The target is dihydrofolate reductase from Phyllobacteriaceae.

Target sequence: MKHTVVRVMCAIGQSGQLGLDGGLPWEGNRAPIYRADVARFFELTRGHVLLAGPKTIASVPDYARTDRELVVVRSSMDPEETLSRFAGRIVFIGGGPPVWDAYARFVSHWDITRLPYDGPADRWFNPNWLLGKT

Starting binder: MSTPEQIQDKANKIIESDLSPEQKLKDFEKVAEQYKKEGLNSENVEIYIKVRRFFLKRQVEEERKKKQ

Structure prediction before any mutation:
Amino acid sequence: MKHTVVRVMCAIGQSGQLGLDGGLPWEGNRAPIYRADVARFFELTRGHVLLAGPKTIASVPDYARTDRELVVVRSSMDPEETLSRFAGRIVFIGGGPPVWDAYARFVSHWDITRLPYDGPADRWFNPNWLLGKT
Amino acid sequence: MSTPEQIQDKANKIIESDLSPEQKLKDFEKVAEQYKKEGLNSENVEIYIKVRRFFLKRQVEEERKKKQ
Repeated sequence: MKHTVVRVMCAIGQSGQLGLDGGLPWEGNRAPIYRADVARFFELTRGHVLLAGPKTIASVPDYARTDRELVVVRSSMDPEETLSRFAGRIVFIGGGPPVWDAYARFVSHWDITRLPYDGPADRWFNPNWLLGKT
Repeated sequence: MSTPEQIQDKANKIIESDLSPEQKLKDFEKVAEQYKKEGLNSENVEIYIKVRRFFLKRQVEEERKKKQ
């Protein structure tokens, strides 16, 4: 029986910033480093499953909506049962933090980019998500 | 010689202790140095250490500002 491979790619600011008002803290910033991170995210997740909360899925740009499978998850859904639907696939968990709280134990790899952003946020990275990932 | 898991667990016990943020950072850096000296290569443990260090340093800075 094929296994679901569960991964996260995320970026954090200098203070661990993950989000602001339902989007990225650096959203709208045209500086090349932020744009390159967004581009790399969608290139590396192309062809796979992106599983995330409703706001995160709604924020996916039009160019990235037809070349991957977008899956909205809600708190009523069981993570293990949900992931079992994707046997043989790679599933990227796209956040936000409550989704990562529920799915972190299934994640085999975290790809974390540290960006130079040092502004406001209302969501922060939780290092507890990395416990047991050796 | 330690395993990567043993290093992460040691570091996490420091985080969960009732020590002050400044003492936690001091003890944590000893564990981070042990990781480095033993030549361990675990991508996840390296990220864990880097992110935990960041938050500890922030906590120490915040505590110092309150005392000024």

Nothing here is measured; all structures and effects on binding are model predictions.

## Trial 1

The substitutions are Gln8Val + Tyr48Trp + Arg52Phe. Binder Gln8 hydrogen-bonds to the target backbone at Leu130 and Gly132, Tyr48 rests on target Leu130 and Leu131, and Arg52 lies against target Pro127 while hydrogen-bonding to Asn128. Predicted binding drops sharply, and no reliable complex emerges. Lost hydrogen bonds or the bulkier tryptophan could be responsible.

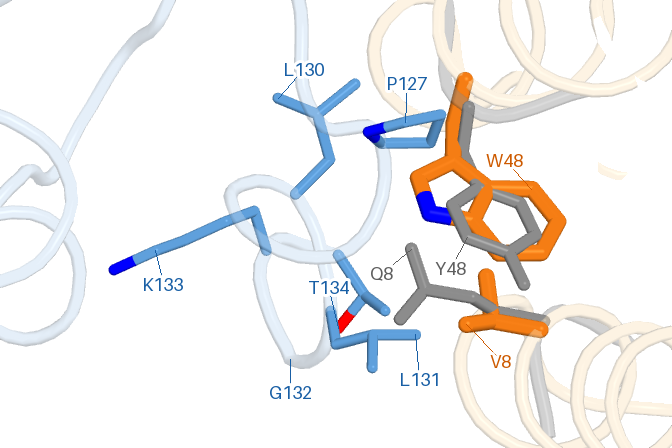
Gln8Val and Tyr48Trp, overlaid on the earlier pose near target Pro127 and Leu130 to Thr134, with old side chains gray, new ones orange and target residues blue. Dashes in these pictures mark polar contacts in a single prediction; only those that persist from model to model count as bonds in the text.

## Trial 2

In Gln6Glu + Ser42Asn, Gln6 has no consistent target partner and loop residue Ser42 grazes target Thr134. The variant ranks about level with the working design in predicted binding and is not adopted. Contacts are unchanged, suggesting tolerant, peripheral positions.

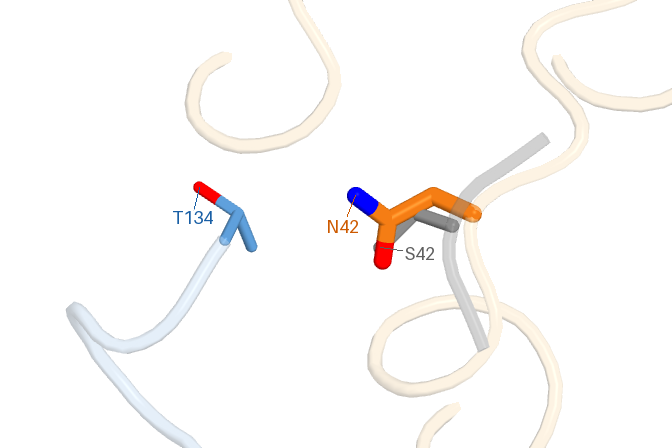
Ser42Asn beside target Thr134, with the old binder overlaid on the new pose.

## Trial 3

Glu43Arg reverses a charge in helix 3, where the glutamate only brushes target His109. Modelled binding strength shrinks greatly, leaving no dependable pose. So faint a contact does not explain this, though the charge itself may matter.

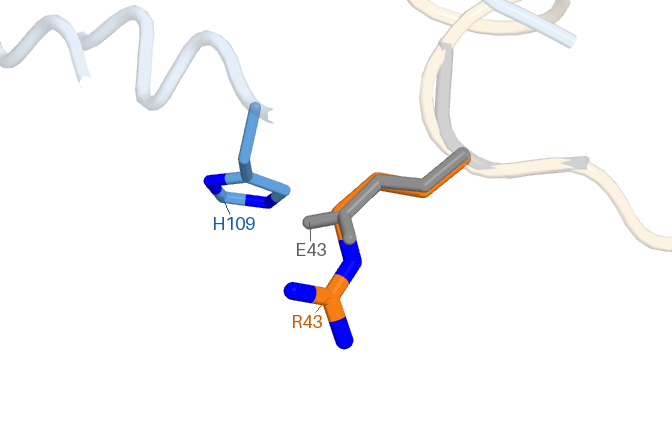
Glu43Arg near target His109, overlaid on the earlier pose.

## Trial 4

Next is Asn12His + Arg58Gln. Asn12 sits against target Leu131, and Arg58 skims target Ser15 and Trp124. The computed result is weaker binding. His12 retains Leu131, but Gln58 no longer reaches Trp124, and backbone hydrogen bonds from binder Gln8 to target Leu130 and binder Asn44 to target Lys133 disappear. Those losses may account for the decline.

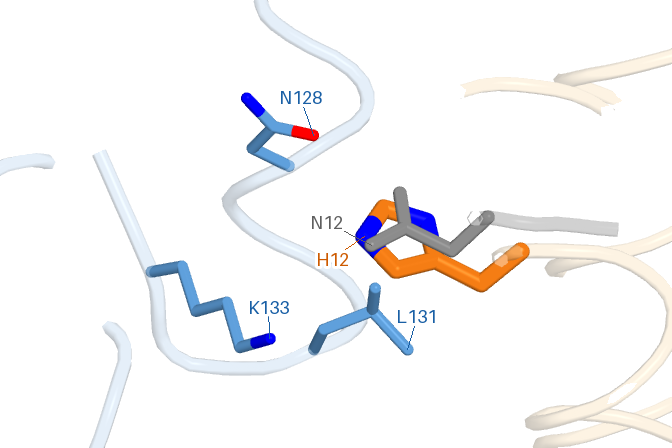
Asn12His with target Asn128, Leu131 and Lys133.

## Trial 5

Glu5Gln + Gln8Met + Lys50Arg changes both contacting helices. Glu5 rests on target Thr134, Gln8 hydrogen-bonds to the nearby backbone, and Lys50 is close to the target's likewise positive Arg114. The substitutions seem to enhance predicted affinity, and this becomes the working design.

Gln5 and Met8 touch target Leu130 and Leu131 only lightly, and the backbone hydrogen bonds of binder positions 8 and 44 are gone. Arg50 now lies against Arg114. Arginines can stack despite their charge, and methionine suits leucines, but neither contribution is isolated here.

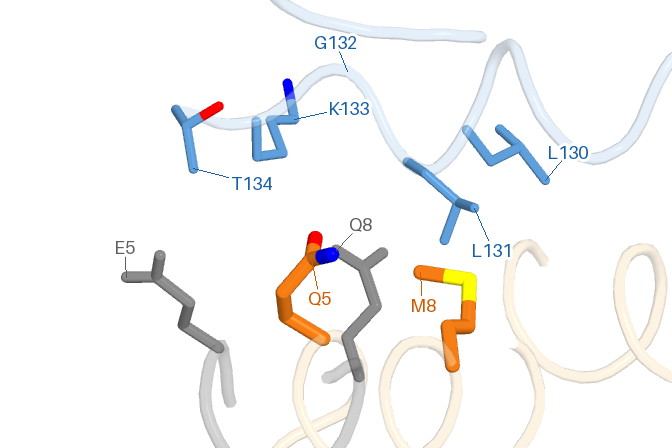
Gln8Met and Glu5Gln along target Leu130 to Thr134.

## Trial 6

Val51Ala + Arg52His + Phe54His alters helix 3, where Val51 and Arg52 meet target Pro127, Arg52 hydrogen-bonds to target Asn128, and Phe54 covers target Ser15 and Trp124. All told, the variant is predicted to bind far more weakly, with no trustworthy pose. Reduced nonpolar surface and shorter reach toward Asn128 are plausible causes.

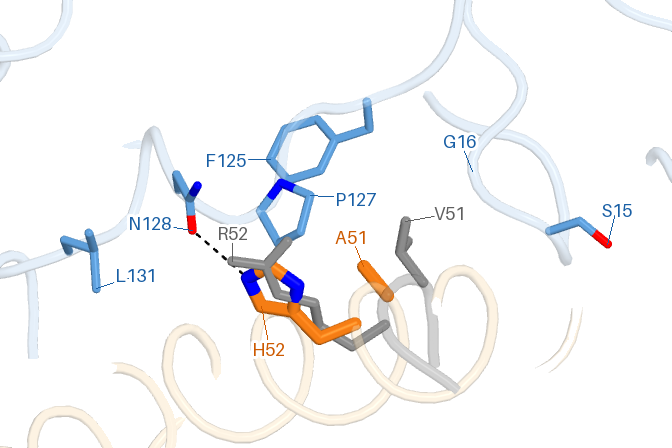
Arg52His and Val51Ala near target Ser15, Phe125, Pro127 and Asn128.

## Trial 7

In Gln5Asp + Asn12Leu + Phe55Val, Gln5 brushes the target's leucine pair, Asn12 contacts Leu131, and Phe55 lies on target Trp124. Expected binding falls steeply. Leu12 keeps Leu131, while Asp5 and Val55 find no stable partners. These shorter side chains may fall short of the target, although neighboring contacts also shift.

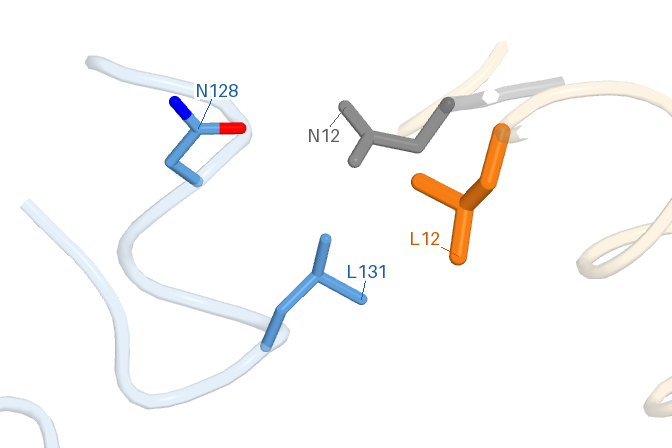
Asn12Leu beside target Asn128 and Leu131.

## Trial 8

Ser2Pro + Val51Ala pairs a loop position lacking regular target contact with the valine on target Pro127. The variant likely ranks far below the working design as a binder. Ala51 still meets Pro127 but probably fills the space less well; an effect of Pro2 cannot be excluded.

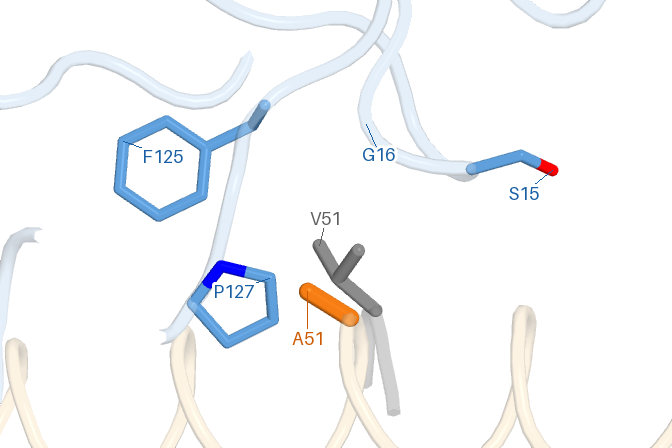
Val51Ala among target Ser15, Gly16, Phe125 and Pro127.

## Trial 9

Ile47Val removes a carbon from a helix 3 residue nestled against target Ile12, Ile112, Arg114 and Phe125. Predicted binding strength grows, and Val47 joins the working design. It keeps those partners and adds target Leu130, suggesting that the smaller branched side chain seats better in this largely hydrophobic patch.

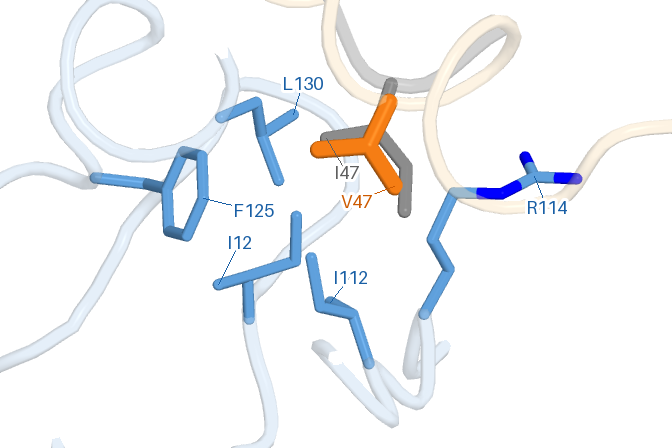
Ile47Val among target Ile12, Ile112, Arg114, Phe125 and Leu130.

## Trial 10

Arg52Val + Phe54Leu replaces the arginine engaging target Pro127 and Asn128 and the ring on target Ser15. Computed binding is much weaker, without a credible complex. Valine cannot supply the side-chain hydrogen bond and leucine lacks a flat face; either loss might matter.

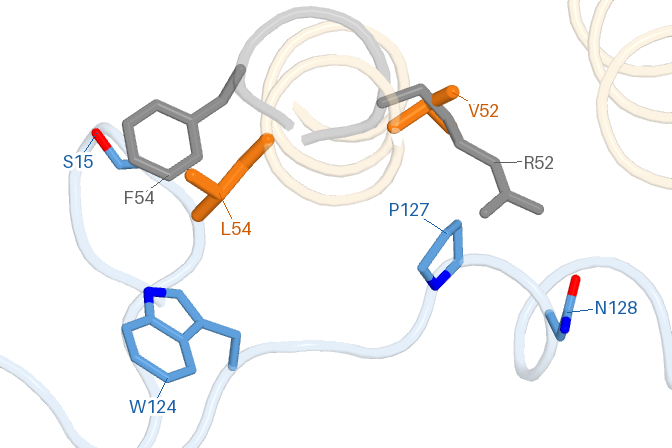
Phe54Leu and Arg52Val near target Ser15, Trp124, Pro127 and Asn128.

## Trial 11

Val47Gly removes the side chain contacting target Ile12, Ile112, Arg114, Phe125 and Leu130. It seems to diminish predicted affinity severely, and the pose becomes uncertain. Glycine probably leaves a cavity and loosens the helix, so the benefit of shrinking this residue has a limit.

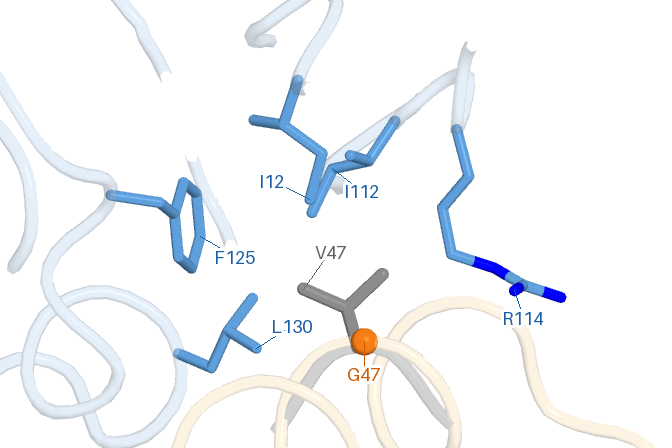
Val47Gly, overlaid on the earlier pose among target Ile12, Ile112, Arg114, Phe125 and Leu130.

## Trial 12

In Arg50Lys + Val51His + Phe54Pro, the old residues lie against target Arg114, Pro127 and Ser15, respectively. Overall, the variant is modelled to bind far more weakly, with no settled placement. Proline likely disrupts helix 3, and histidine may fit poorly in valine's place.

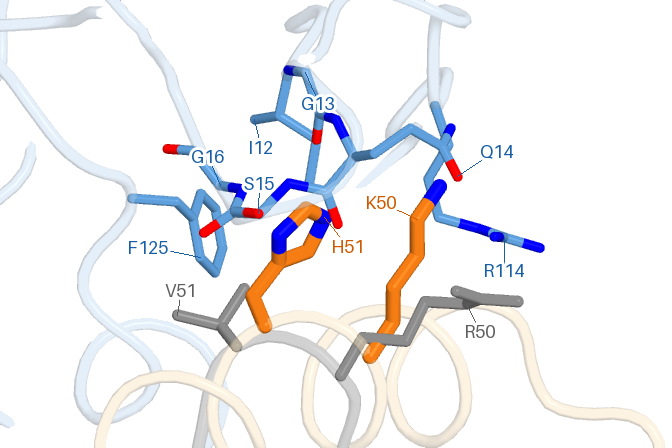
Val51His and Arg50Lys, overlaid on the earlier pose near target Ile12 to Gly16, Arg114 and Phe125.

## Trial 13

Met8Gln restores the starting residue where methionine now rests on target Leu130. Predicted binding goes down. Gln8 regains its hydrogen bond to the Leu130 backbone and contacts Leu131, while binder Gln5 reaches target Thr134. Beside these leucines, nonpolar packing appears to be worth more than the hydrogen bond.

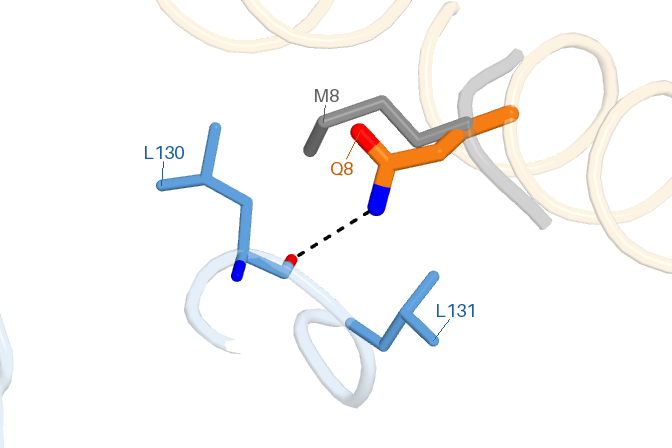
Met8Gln beside target Leu130 and Leu131.

## Trial 14

The substitutions are Glu16Met + Glu46Phe + Arg50Met. Glu16 grazes target Lys133, Glu46 grazes target Arg114, and Arg50 presses against that arginine. The variant likely ranks below the working design as a binder. Met16 has no lasting contact, while Phe46 and Met50 both meet Arg114, and binder Gln5 gains hydrogen bonds to target Thr134. Removing acids near positive target residues may outweigh these gains.

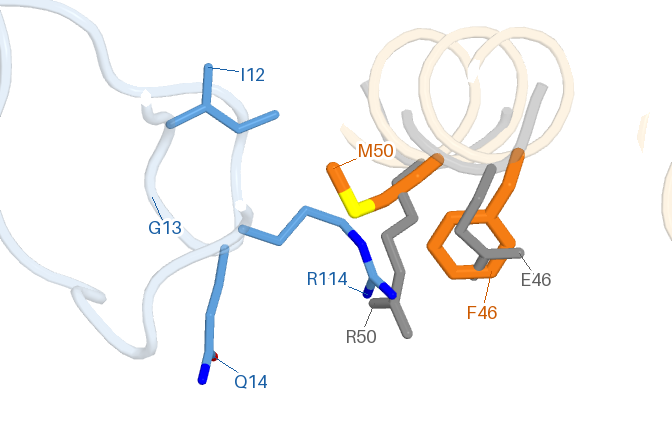
Arg50Met and Glu46Phe near target Ile12, Gly13, Gln14 and Arg114.

## Trial 15

Asn12His + Glu46Asp revisits the asparagine on target Leu131 and the acid at the edge of target Arg114. Modelled binding strength increases, and both substitutions enter the working design. Their own contacts persist, while binder Gln5 gains packing and hydrogen bonds with target Thr134. That may help, although similar bonds did not rescue trial 14. His12 also appeared in trial 4, so its value remains unclear.

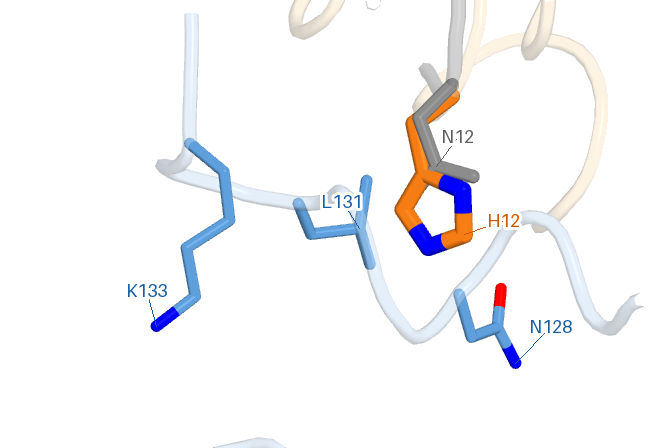
Asn12His alongside target Asn128, Leu131 and Lys133.

## Trial 16

In Asp18Asn + Ser42Asn + Phe55Gln, Asp18 lacks a consistent partner, Ser42 skims target Thr134, and Phe55 rests on target Trp124. The computation gives tighter binding, and all three substitutions are kept. Asn18 still has no regular contact, Asn42 settles against Thr134, and Gln55 lightly touches target Phe125 and Pro127. The closer Thr134 contact may contribute, though Ser42Asn brought no evident gain in trial 2.

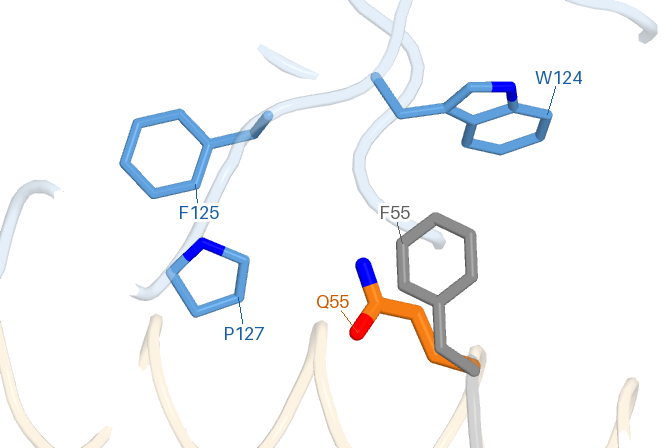
Phe55Gln near target Trp124, Phe125 and Pro127.

## What the predictions favor

The best design comes from trial 16, with a confidently modelled interface and far stronger predicted binding than the start.

Final binder: MSTPQQIMDKAHKIIESNLSPEQKLKDFEKVAEQYKKEGLNNENVDVYIRVRRFQLKRQVEEERKKKQ

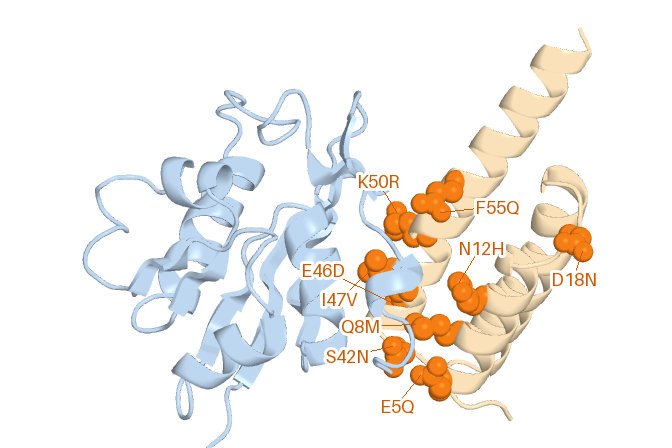
The final complex, with the target pale blue, the binder pale orange and side chains differing from the start as orange spheres.

Single substitutions give the clearest lessons. Binder position 47 favors a compact hydrophobic side chain against target Ile112, Phe125 and Leu130, with valine ahead of isoleucine and far ahead of glycine. Position 8 favors methionine over glutamine beside target Leu130 and Leu131.

Combined substitutions support more tentative advice. The predictions favor keeping binder Val51 on target Pro127, Arg52 reaching target Asn128, and Phe54 on target Ser15, since every variant altering them fares much worse. Near target Arg114, they favor an acid at binder position 46 and arginine at 50 over hydrophobic replacements. Binder Gln5, Asn42 and Asn44 provide polar side chains around target Lys133 and Thr134, and position 55 need not be aromatic.

The changes to avoid are arginine at binder position 43, loss of the side chain at 47, and probably alanine at 51 or proline within helix 3.